# Engineering a nanobody against an actinomycete SH3 domain-containing protein

The starting design was a 118-residue nanobody, modelled against an SH3 domain-containing protein from Actinomycetes with both its framework and its three complementarity-determining regions (CDRs) in contact. All structures and effects described here came from computation rather than measurement. Residues are numbered sequentially along each chain, not by an antibody scheme.

Target sequence: MVTAAAAVLVGAPTASAYGPSYCNSSTCDLSVSPSTGGIYFEMPRYTAVSMICWTDNQWYDGTNRWFKVNTVYGQGYMIANQVSNQTRVGHC

Starting nanobody: QVKLEESGGGLVQAGGSLRLSCAASGRTSSIKTVGWFRQTPGKERELVAAIKWSGGEAHYADSVKGRFTISRDNAKSTVYLQMNSLKPEDTAVYYCAAQLYGSVHPYWGPGTQVTVSS

Structure prediction before any mutation:
């Protein structure tokens, strides 16, 4: 139950302080670290994702690129190939 | 359905320790993953530790690795977060969250405040 910035009173429910990226797999993994051995929370397709930074670490599903992200579920890491509409971000 | 309740938060001096508990009730046999998140005012809630219900495999964010230990007691349907060597930056409301097999719906506890004074 995370809302954008202390319930800013905006008439539009811009559903998300998150984006413009999003989850583009049937489910996406919000991992505690940029690694595949991991424990993760599943997020549904089209969950809005704010990319924070990138880091290269463990290879998974054809890439070693991970993004630190903010989502309605919280902040964690996503493997890059699950993130669509990616934005330019710096190295973590 | 699963209901989560955190306990064990409080005020502690830097360098000290606390143990948080997350007691689960309801359909606890269906739990896949339990995680601890923390949130400070004005910041996004961050995932700091997570454990698989089956097998007990645990993972940690770099900021807490080596200081925090997540564990579970399946007989009590409870997950623990042992927090050692606490720093003022560990000050936050700590939430446990669970996700069940076959569902993306997360269940959240109401949170417990941890305050680390310098």
């Amino acid at each position: 139950m995370v809302t954008a910035a202390a319930a800013v009173l905006v008439g539009a429910p811009t559903a998300s302080a998150y984006g413009p990226s999003y989850c583009n797999s049937s489910t996406c993994d919000l991992s505690v670290s940029p690694s595949t051995g991991g424990i993760y929370f599943e997020m549904p397709r089209y969950t809005a994702v704010s990319m924070i930074c990138w880091t290269d670490n463990q290879w998974y599903d054809g890439t070693n690129r991970w993004f630190k992200v903010n989502t309605v579920y919280g902040q964690g890491y996503m493997i890059a190939n699950q993130v669509s509409n990616q934005t330019r971000v710096g190295h973590c | 359905q699963v209901k989560l309740e955190e306990s064990g938060g409080g005020l502690v001096q830097a360098g000290g320790s606390l143990r948080l508990s997350c007691a689960a009730s309801g359909r606890t046999s269906s739990i896949k993953t339990v995680g601890w998140f923390r949130q400070t005012p004005g910041k996004e809630r961050e995932l700091v530790a997570a454990i698989k219900w089956s097998g007990g495999e645990a993972h940690y964010a770099d900021s807490v690795k080596g200081r925090f230990t997540i564990s579970r007691d399946n007989a009590k349907s409870t997950v623990y977060l042992q927090m050692n060597s606490l720093k003022p930056e560990d000050t936050a409301v700590y939430y446990c969250a669970a996700q069940l097999y076959g569902s993306v719906h997360p269940y959240w506890g109401p949170g417990t405040q941890v305050t680390v004074s310098s």

The nanobody lay across target Phe41, a strand residue touched by binder Thr33, Phe37, Leu47, Ala97 and Gln99. On one side, CDR2 residues Ala50, Lys52 and His59 met the target loop at Ile39. On the other, binder Lys32 formed a salt bridge with target Glu42, while CDR3 residues Val104 and Pro106 rested on target Pro44 and Tyr73, respectively. Framework residues Glu44, Arg45 and Leu47 added hydrogen bonds involving target Tyr18, Val72 and Gln75.

Each round changed the working design, meaning the best nanobody so far, and was compared with it.

## Round 1: p.Val34Pro + p.Ala50Leu

In the model, p.Val34Pro + p.Ala50Leu appeared to compromise binding. Binder Val34 had only grazed target Phe41, and proline made no lasting contact. In CDR2, Ala50 had touched target Ile39, whereas Leu50 met Tyr40 and Phe41. The nanobody shifted, gaining some contacts but losing others, including the hold of its Thr33 on target Phe41. Either leucine's bulk or proline's backbone constraint could have been responsible, and both were discarded.

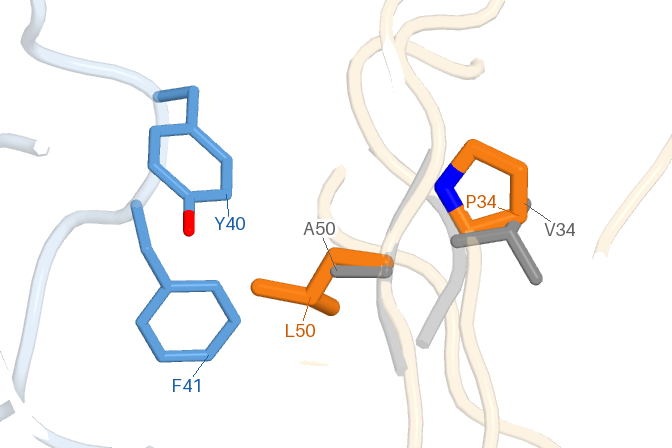
Binder p.Val34Pro + p.Ala50Leu is shown beside target Tyr40 and Phe41, with old side chains in gray, new ones in orange and target residues in blue. Each close-up shows one of several predicted models, with close polar atoms joined by dashes; the discussion ignores those that don't recur across predictions.

## Round 2: p.Gly35Tyr

Predicted affinity after p.Gly35Tyr was greatly reduced. Binder Gly35, in CDR1, had lain just within reach of target Phe41. With tyrosine there, no reliable binding arrangement emerged. Glycine has no side chain, so it may have left room that the target's ring needed. It was retained.

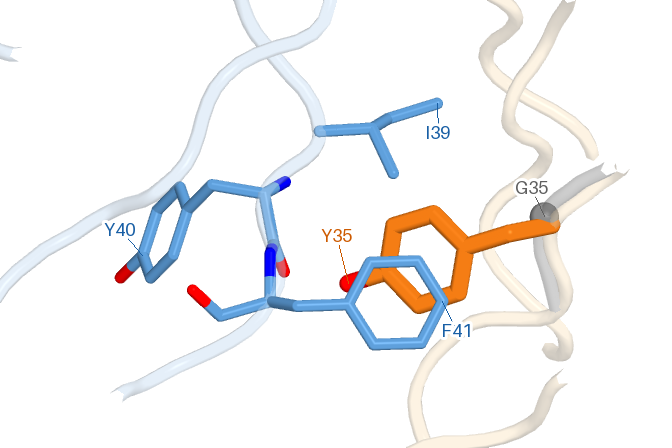
Binder p.Gly35Tyr is shown with target Ile39, Tyr40 and Phe41.

## Round 3: p.Lys32Tyr + p.Gln99Asn

Following p.Lys32Tyr + p.Gln99Asn, the nanobody was expected to bind far less tightly, and it could not be placed with confidence. Both original residues had engaged target Glu42: Lys32 through its charge, and Gln99 through a hydrogen bond to the backbone. Tyrosine lacks that charge, and asparagine is one carbon shorter than glutamine. Either loss might have mattered, and the pair was rejected.

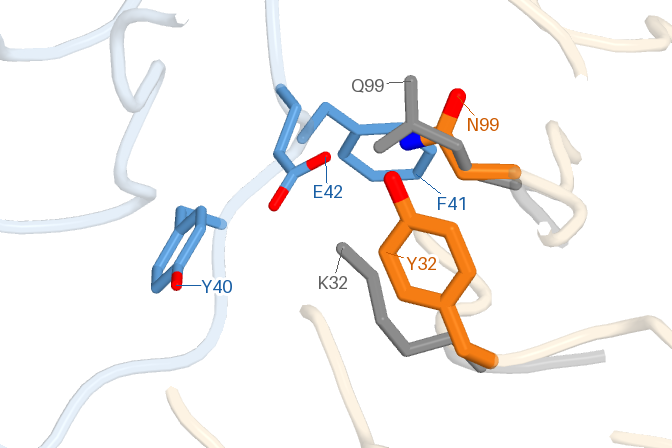
Binder p.Lys32Tyr + p.Gln99Asn is shown with target Tyr40, Phe41 and Glu42.

## Round 4: p.Gln99Arg

Introduced alone, p.Gln99Arg gave a severely compromised predicted affinity. The complex became too uncertain to assign contacts. A positive charge near target Glu42 might seem attractive, but CDR3 Gln99 had bonded to that residue's backbone while lying against Phe41. Arginine's longer side chain probably could not reproduce this fit, and glutamine stayed.

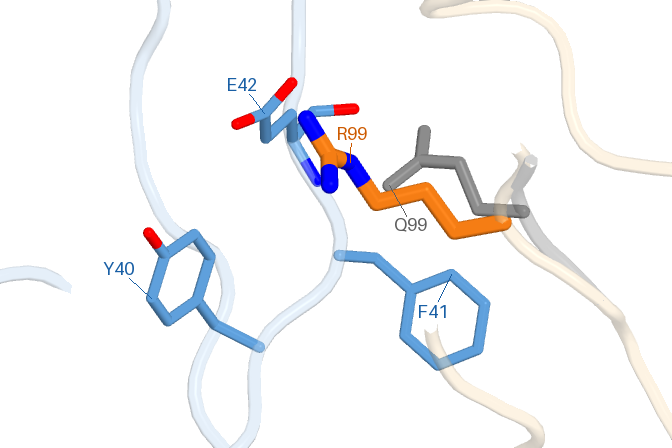
Binder p.Gln99Arg is shown with target Tyr40, Phe41 and Glu42.

## Round 5: p.Thr33Lys

The change p.Thr33Lys weakened computed affinity and was not kept. In CDR1, Thr33 had rested on target Phe41. Lysine preserved that contact, reached Tyr40 and hydrogen-bonded to its backbone. The added interactions did not explain the decline, although holding a flexible, charged chain against an aromatic surface may have cost more than they returned.

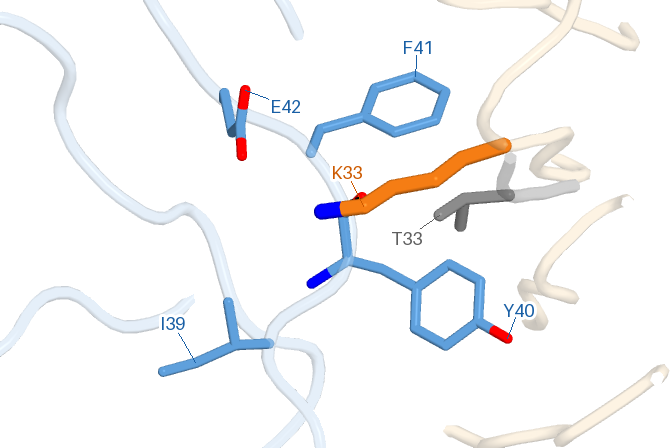
Binder p.Thr33Lys is shown with target Ile39, Tyr40, Phe41 and Glu42.

## Round 6: p.Lys52His + p.Ala98Trp

By the calculation, p.Lys52His + p.Ala98Trp appeared to damage binding badly, leaving no dependable model of the complex. Binder Lys52 had leaned on target Ile39, and Ala98 in CDR3 had only brushed Phe41. Tryptophan may have crowded the interface or the nanobody's own loops, but histidine's shorter reach could also have contributed. Neither was adopted.

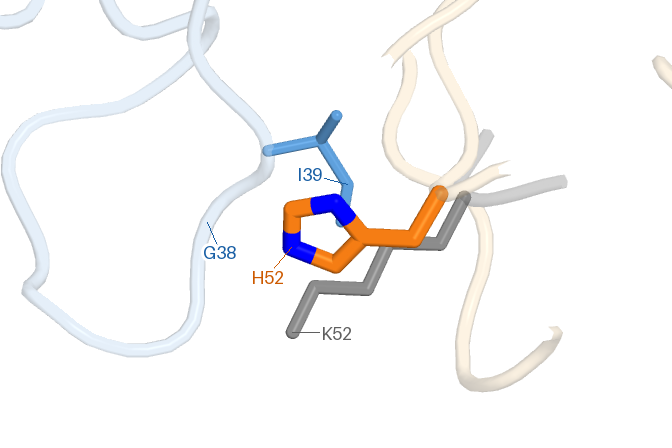
Binder p.Lys52His is shown with target Gly38 and Ile39.

## Round 7: p.Ala50Glu + p.Pro106Arg

Modelled affinity after p.Ala50Glu + p.Pro106Arg fell sharply, and the nanobody's position became uncertain. Binder Ala50 and Pro106 had made nonpolar contacts with target Ile39 and Tyr73, respectively. Both replacements brought larger, charged groups to these surfaces, where shedding water would probably be costly. The starting design remained the working design.

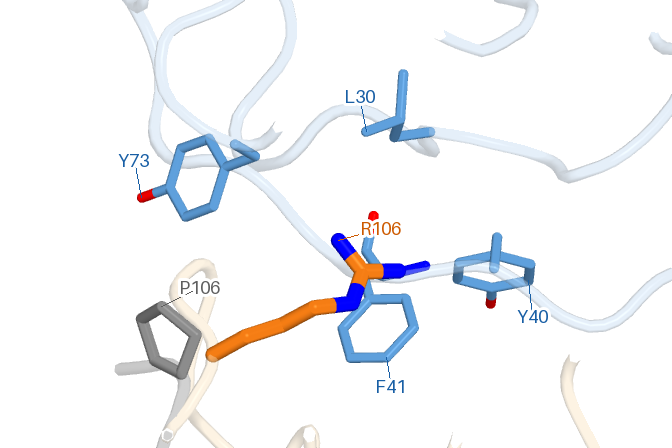
Binder p.Pro106Arg is shown with target Leu30, Tyr40, Phe41 and Tyr73.

## Round 8: p.Ser103Thr

With p.Ser103Thr, the nanobody was predicted to bind less tightly. Neither residue at this CDR3 position touched the target consistently. Nevertheless, the nanobody moved, and its Thr33, Arg45 and Lys52 lost contacts with target Phe41, Val72 and Ile39, respectively. The extra methyl group may have acted indirectly through the loop's shape, so serine was retained.

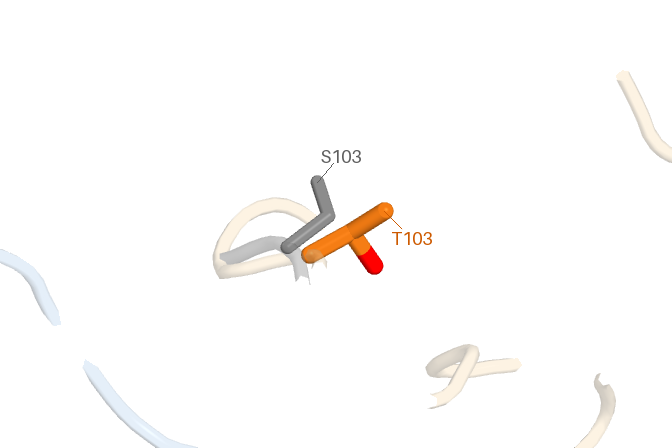
Binder p.Ser103Thr is shown, with no target residue near enough to draw.

## Round 9: p.Thr33Ile + p.Glu57Asp

Introduced together, p.Thr33Ile + p.Glu57Asp improved predicted affinity. Where Thr33 had touched only target Phe41, Ile33 spanned Ile39, Tyr40 and Phe41. Isoleucine keeps threonine's branch near the backbone but is entirely nonpolar, which plausibly suited this patch. In CDR2, Glu57 had skimmed target Gly37 and Ile39, and Asp57 skimmed only Ile39. Binder Lys52 also gained contact with target Gly38. The contacts pointed toward Ile33, but the changes were not tested separately. Both entered the working design.

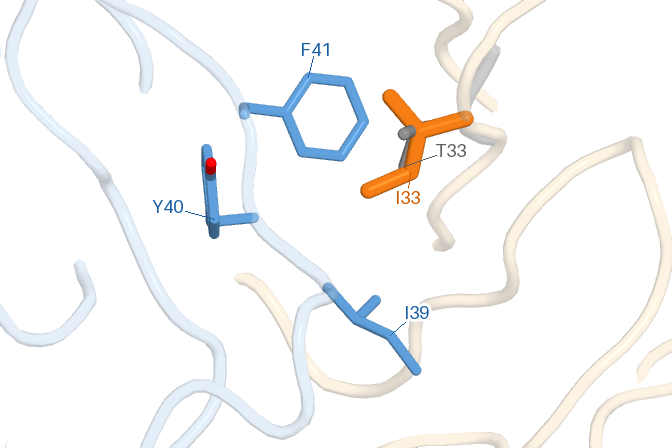
Binder p.Thr33Ile is shown with target Ile39, Tyr40 and Phe41.

## Round 10: p.Gly55Ser

The change p.Gly55Ser raised computed affinity and was carried forward. The contacts offered no explanation. Neither glycine nor serine at this CDR2 position engaged the target steadily, and binder Lys52 and His59 stopped packing against target Gly38 and Val32, respectively. Serine may have steadied the loop by restricting its backbone.

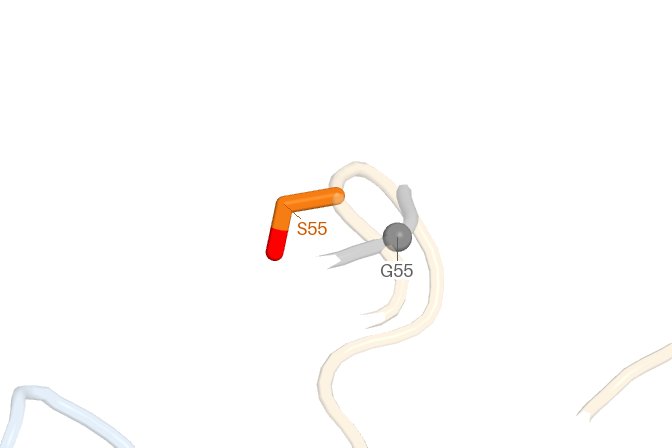
Binder p.Gly55Ser is shown, with no target residue in drawing range.

## Round 11: p.Ile33Met

In the prediction, p.Ile33Met appeared to impair binding severely. Methionine still met target Ile39 and Tyr40 but lost Phe41. Binder Leu47 likewise traded target Phe41 for Tyr40, and His59 let go of Ile39. Nonpolar character alone was evidently insufficient. Since lysine had also fared poorly here, position 33 seemed to prefer a compact, branched side chain. Isoleucine stayed.

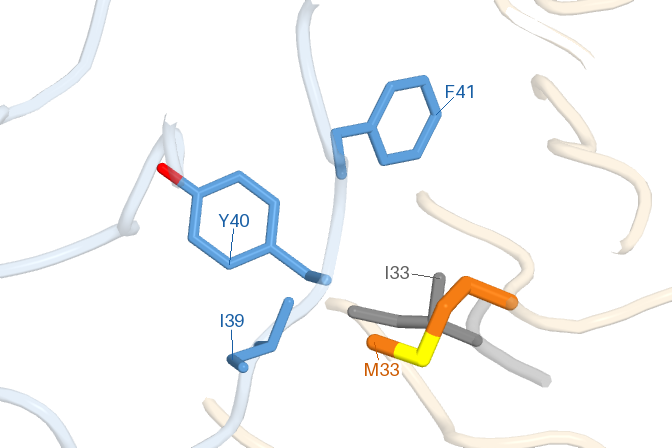
Binder p.Ile33Met is shown with target Ile39, Tyr40 and Phe41.

## Round 12: p.Val104Gly + p.Pro106Arg

Expected affinity after p.Val104Gly + p.Pro106Arg was much lower, with no trustworthy placement of the nanobody. In the working design, Val104 had covered target Glu42 and Pro44, and Pro106 had met Tyr73. The changes removed one nonpolar side chain and replaced the other with a charged one, probably loosening CDR3. Arg106 had now appeared in two unfavorable pairs, though never alone. Both changes were dropped.

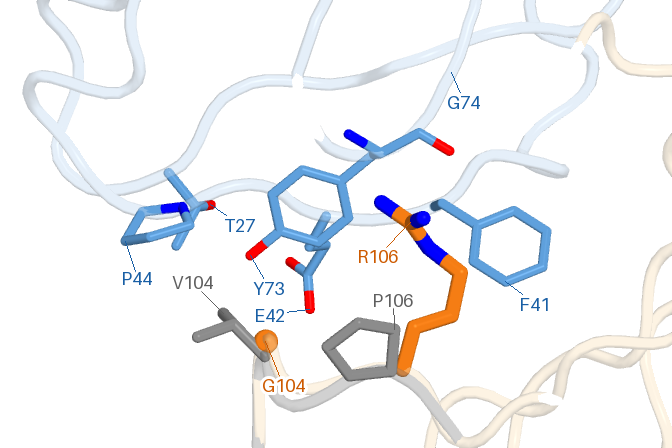
Binder p.Val104Gly + p.Pro106Arg is shown with target Phe41, Glu42, Pro44 and Tyr73.

## Round 13: p.Gly35Gln

Following p.Gly35Gln, the nanobody was predicted to bind much less tightly. Unlike glycine, glutamine pressed against target Phe41 and hydrogen-bonded to the Tyr40 backbone. However, the nanobody shifted, and despite gains elsewhere its Ile33 lost both target Ile39 and Phe41. Together with round 2, this suggested that position 35 had little room for a sizeable side chain. Glycine was kept.

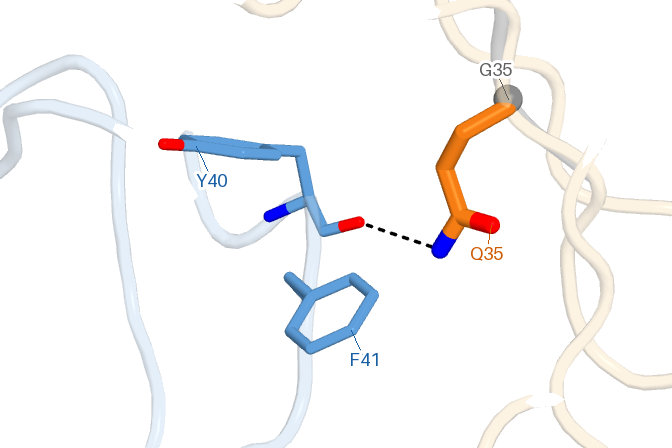
Binder p.Gly35Gln is shown with target Tyr40 and Phe41.

## Round 14: p.Lys52Asn + p.Ala97Met

Placed in the working design, p.Lys52Asn + p.Ala97Met gave a greatly diminished computed affinity. Binder Lys52 had by then been hydrogen-bonded to the backbone of target Gly38, whereas the shorter asparagine held no stable contact. Met97 touched target Phe41, as alanine already had. Binder His59 gained target Val32 but lost a hydrogen bond to the Thr36 backbone. A weaker hold on this loop or crowding at Phe41 could have explained the result, and neither change was kept.

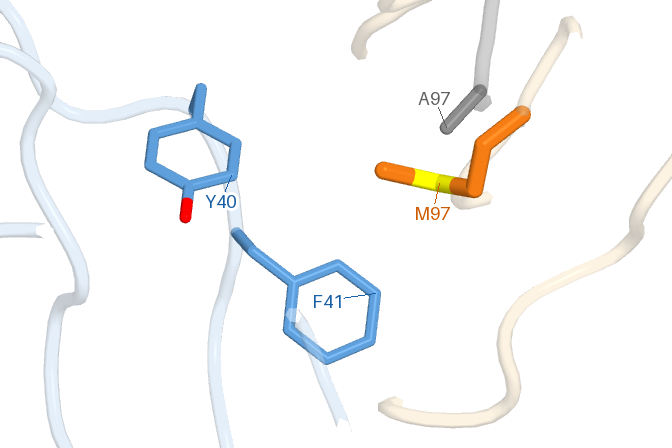
Binder p.Ala97Met is shown with target Tyr40 and Phe41.

## Round 15: p.Val104Phe + p.Pro106Leu

The pair p.Val104Phe + p.Pro106Leu strengthened predicted affinity. Phe104 kept valine's contacts with target Glu42 and Pro44 and added Thr27 and Met43. Leu106 kept proline's contact with target Tyr73 and also reached Phe41, although binder Ala97 lost touch with that ring. The larger nonpolar side chains probably covered this surface more fully. Their separate contributions were unknown, and both joined the working design.

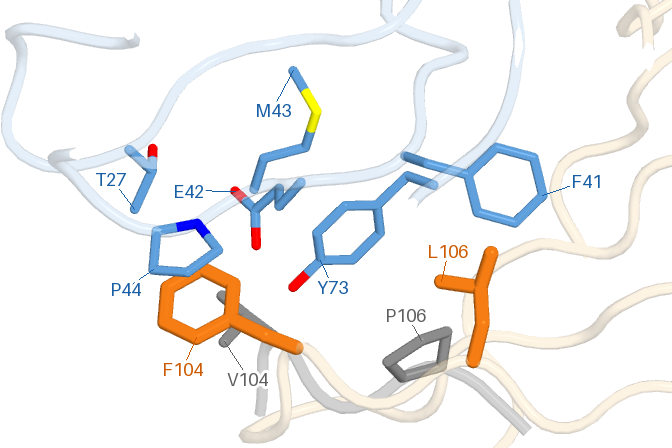
Binder p.Val104Phe + p.Pro106Leu is shown with target Thr27, Phe41, Glu42, Met43, Pro44 and Tyr73.

## Round 16: p.Gln99Tyr

According to the model, p.Gln99Tyr appeared to weaken binding drastically, and no convincing complex was obtained. Binder Gln99 had still been lying against target Phe41 and bonding to the Glu42 backbone. A rigid aromatic ring presumably could not match the glutamine's slim shape and amide placement. The working design was left unchanged.

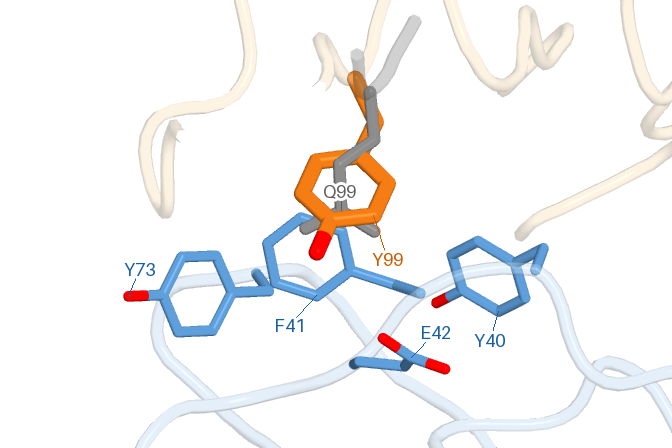
Binder p.Gln99Tyr is shown with target Tyr40, Phe41, Glu42 and Tyr73.

## The final design

The best design came from round 15 and carried p.Thr33Ile + p.Gly55Ser + p.Glu57Asp + p.Val104Phe + p.Pro106Leu. It was predicted to bind far better than the starting nanobody, with a confidently modelled interface.

Final nanobody: QVKLEESGGGLVQAGGSLRLSCAASGRTSSIKIVGWFRQTPGKERELVAAIKWSSGDAHYADSVKGRFTISRDNAKSTVYLQMNSLKPEDTAVYYCAAQLYGSFHLYWGPGTQVTVSS

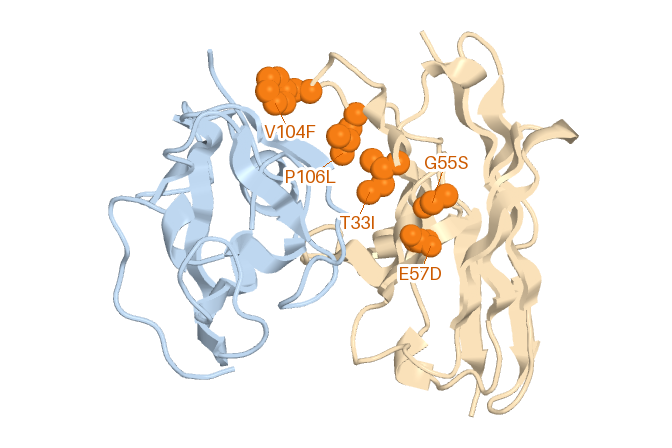
The final complex is shown with the target in pale blue, the binder in pale orange and the side chains that differ from the start as orange spheres.

## What the target wants from a binder

The predictions favored a close nonpolar fit around target Phe41, supplied by binder Ile33, Phe37, Leu47 and Leu106. Position 33 did best with a branched hydrophobic residue spanning target Ile39 to Phe41. In CDR3, aromatic Phe104 and aliphatic Leu106 were favored as a pair, extending coverage from target Thr27 and Pro44 to Tyr73.

Polar contacts completed the modelled interface. Binder Gln99 bonded to the target Glu42 backbone and was favored over every replacement tried, while Lys32 paired with the Glu42 side chain. Framework Glu44 bonded to target Tyr18, Arg45 and Leu47 made backbone bonds with target Gln75, and binder His59 rested on target Val32, Thr36 and Ile39.

The predictions disfavored bulk at binder position 35 and long, unbranched side chains at 33. With less certainty, because the changes came in pairs, they also disfavored larger residues at 50, 97 and 98, shorter ones at 52, and arginine at 106. Extra contacts, even hydrogen bonds, did not ensure better predicted binding, and the changes that disturbed the nanobody's seat on target Phe41 were generally best avoided.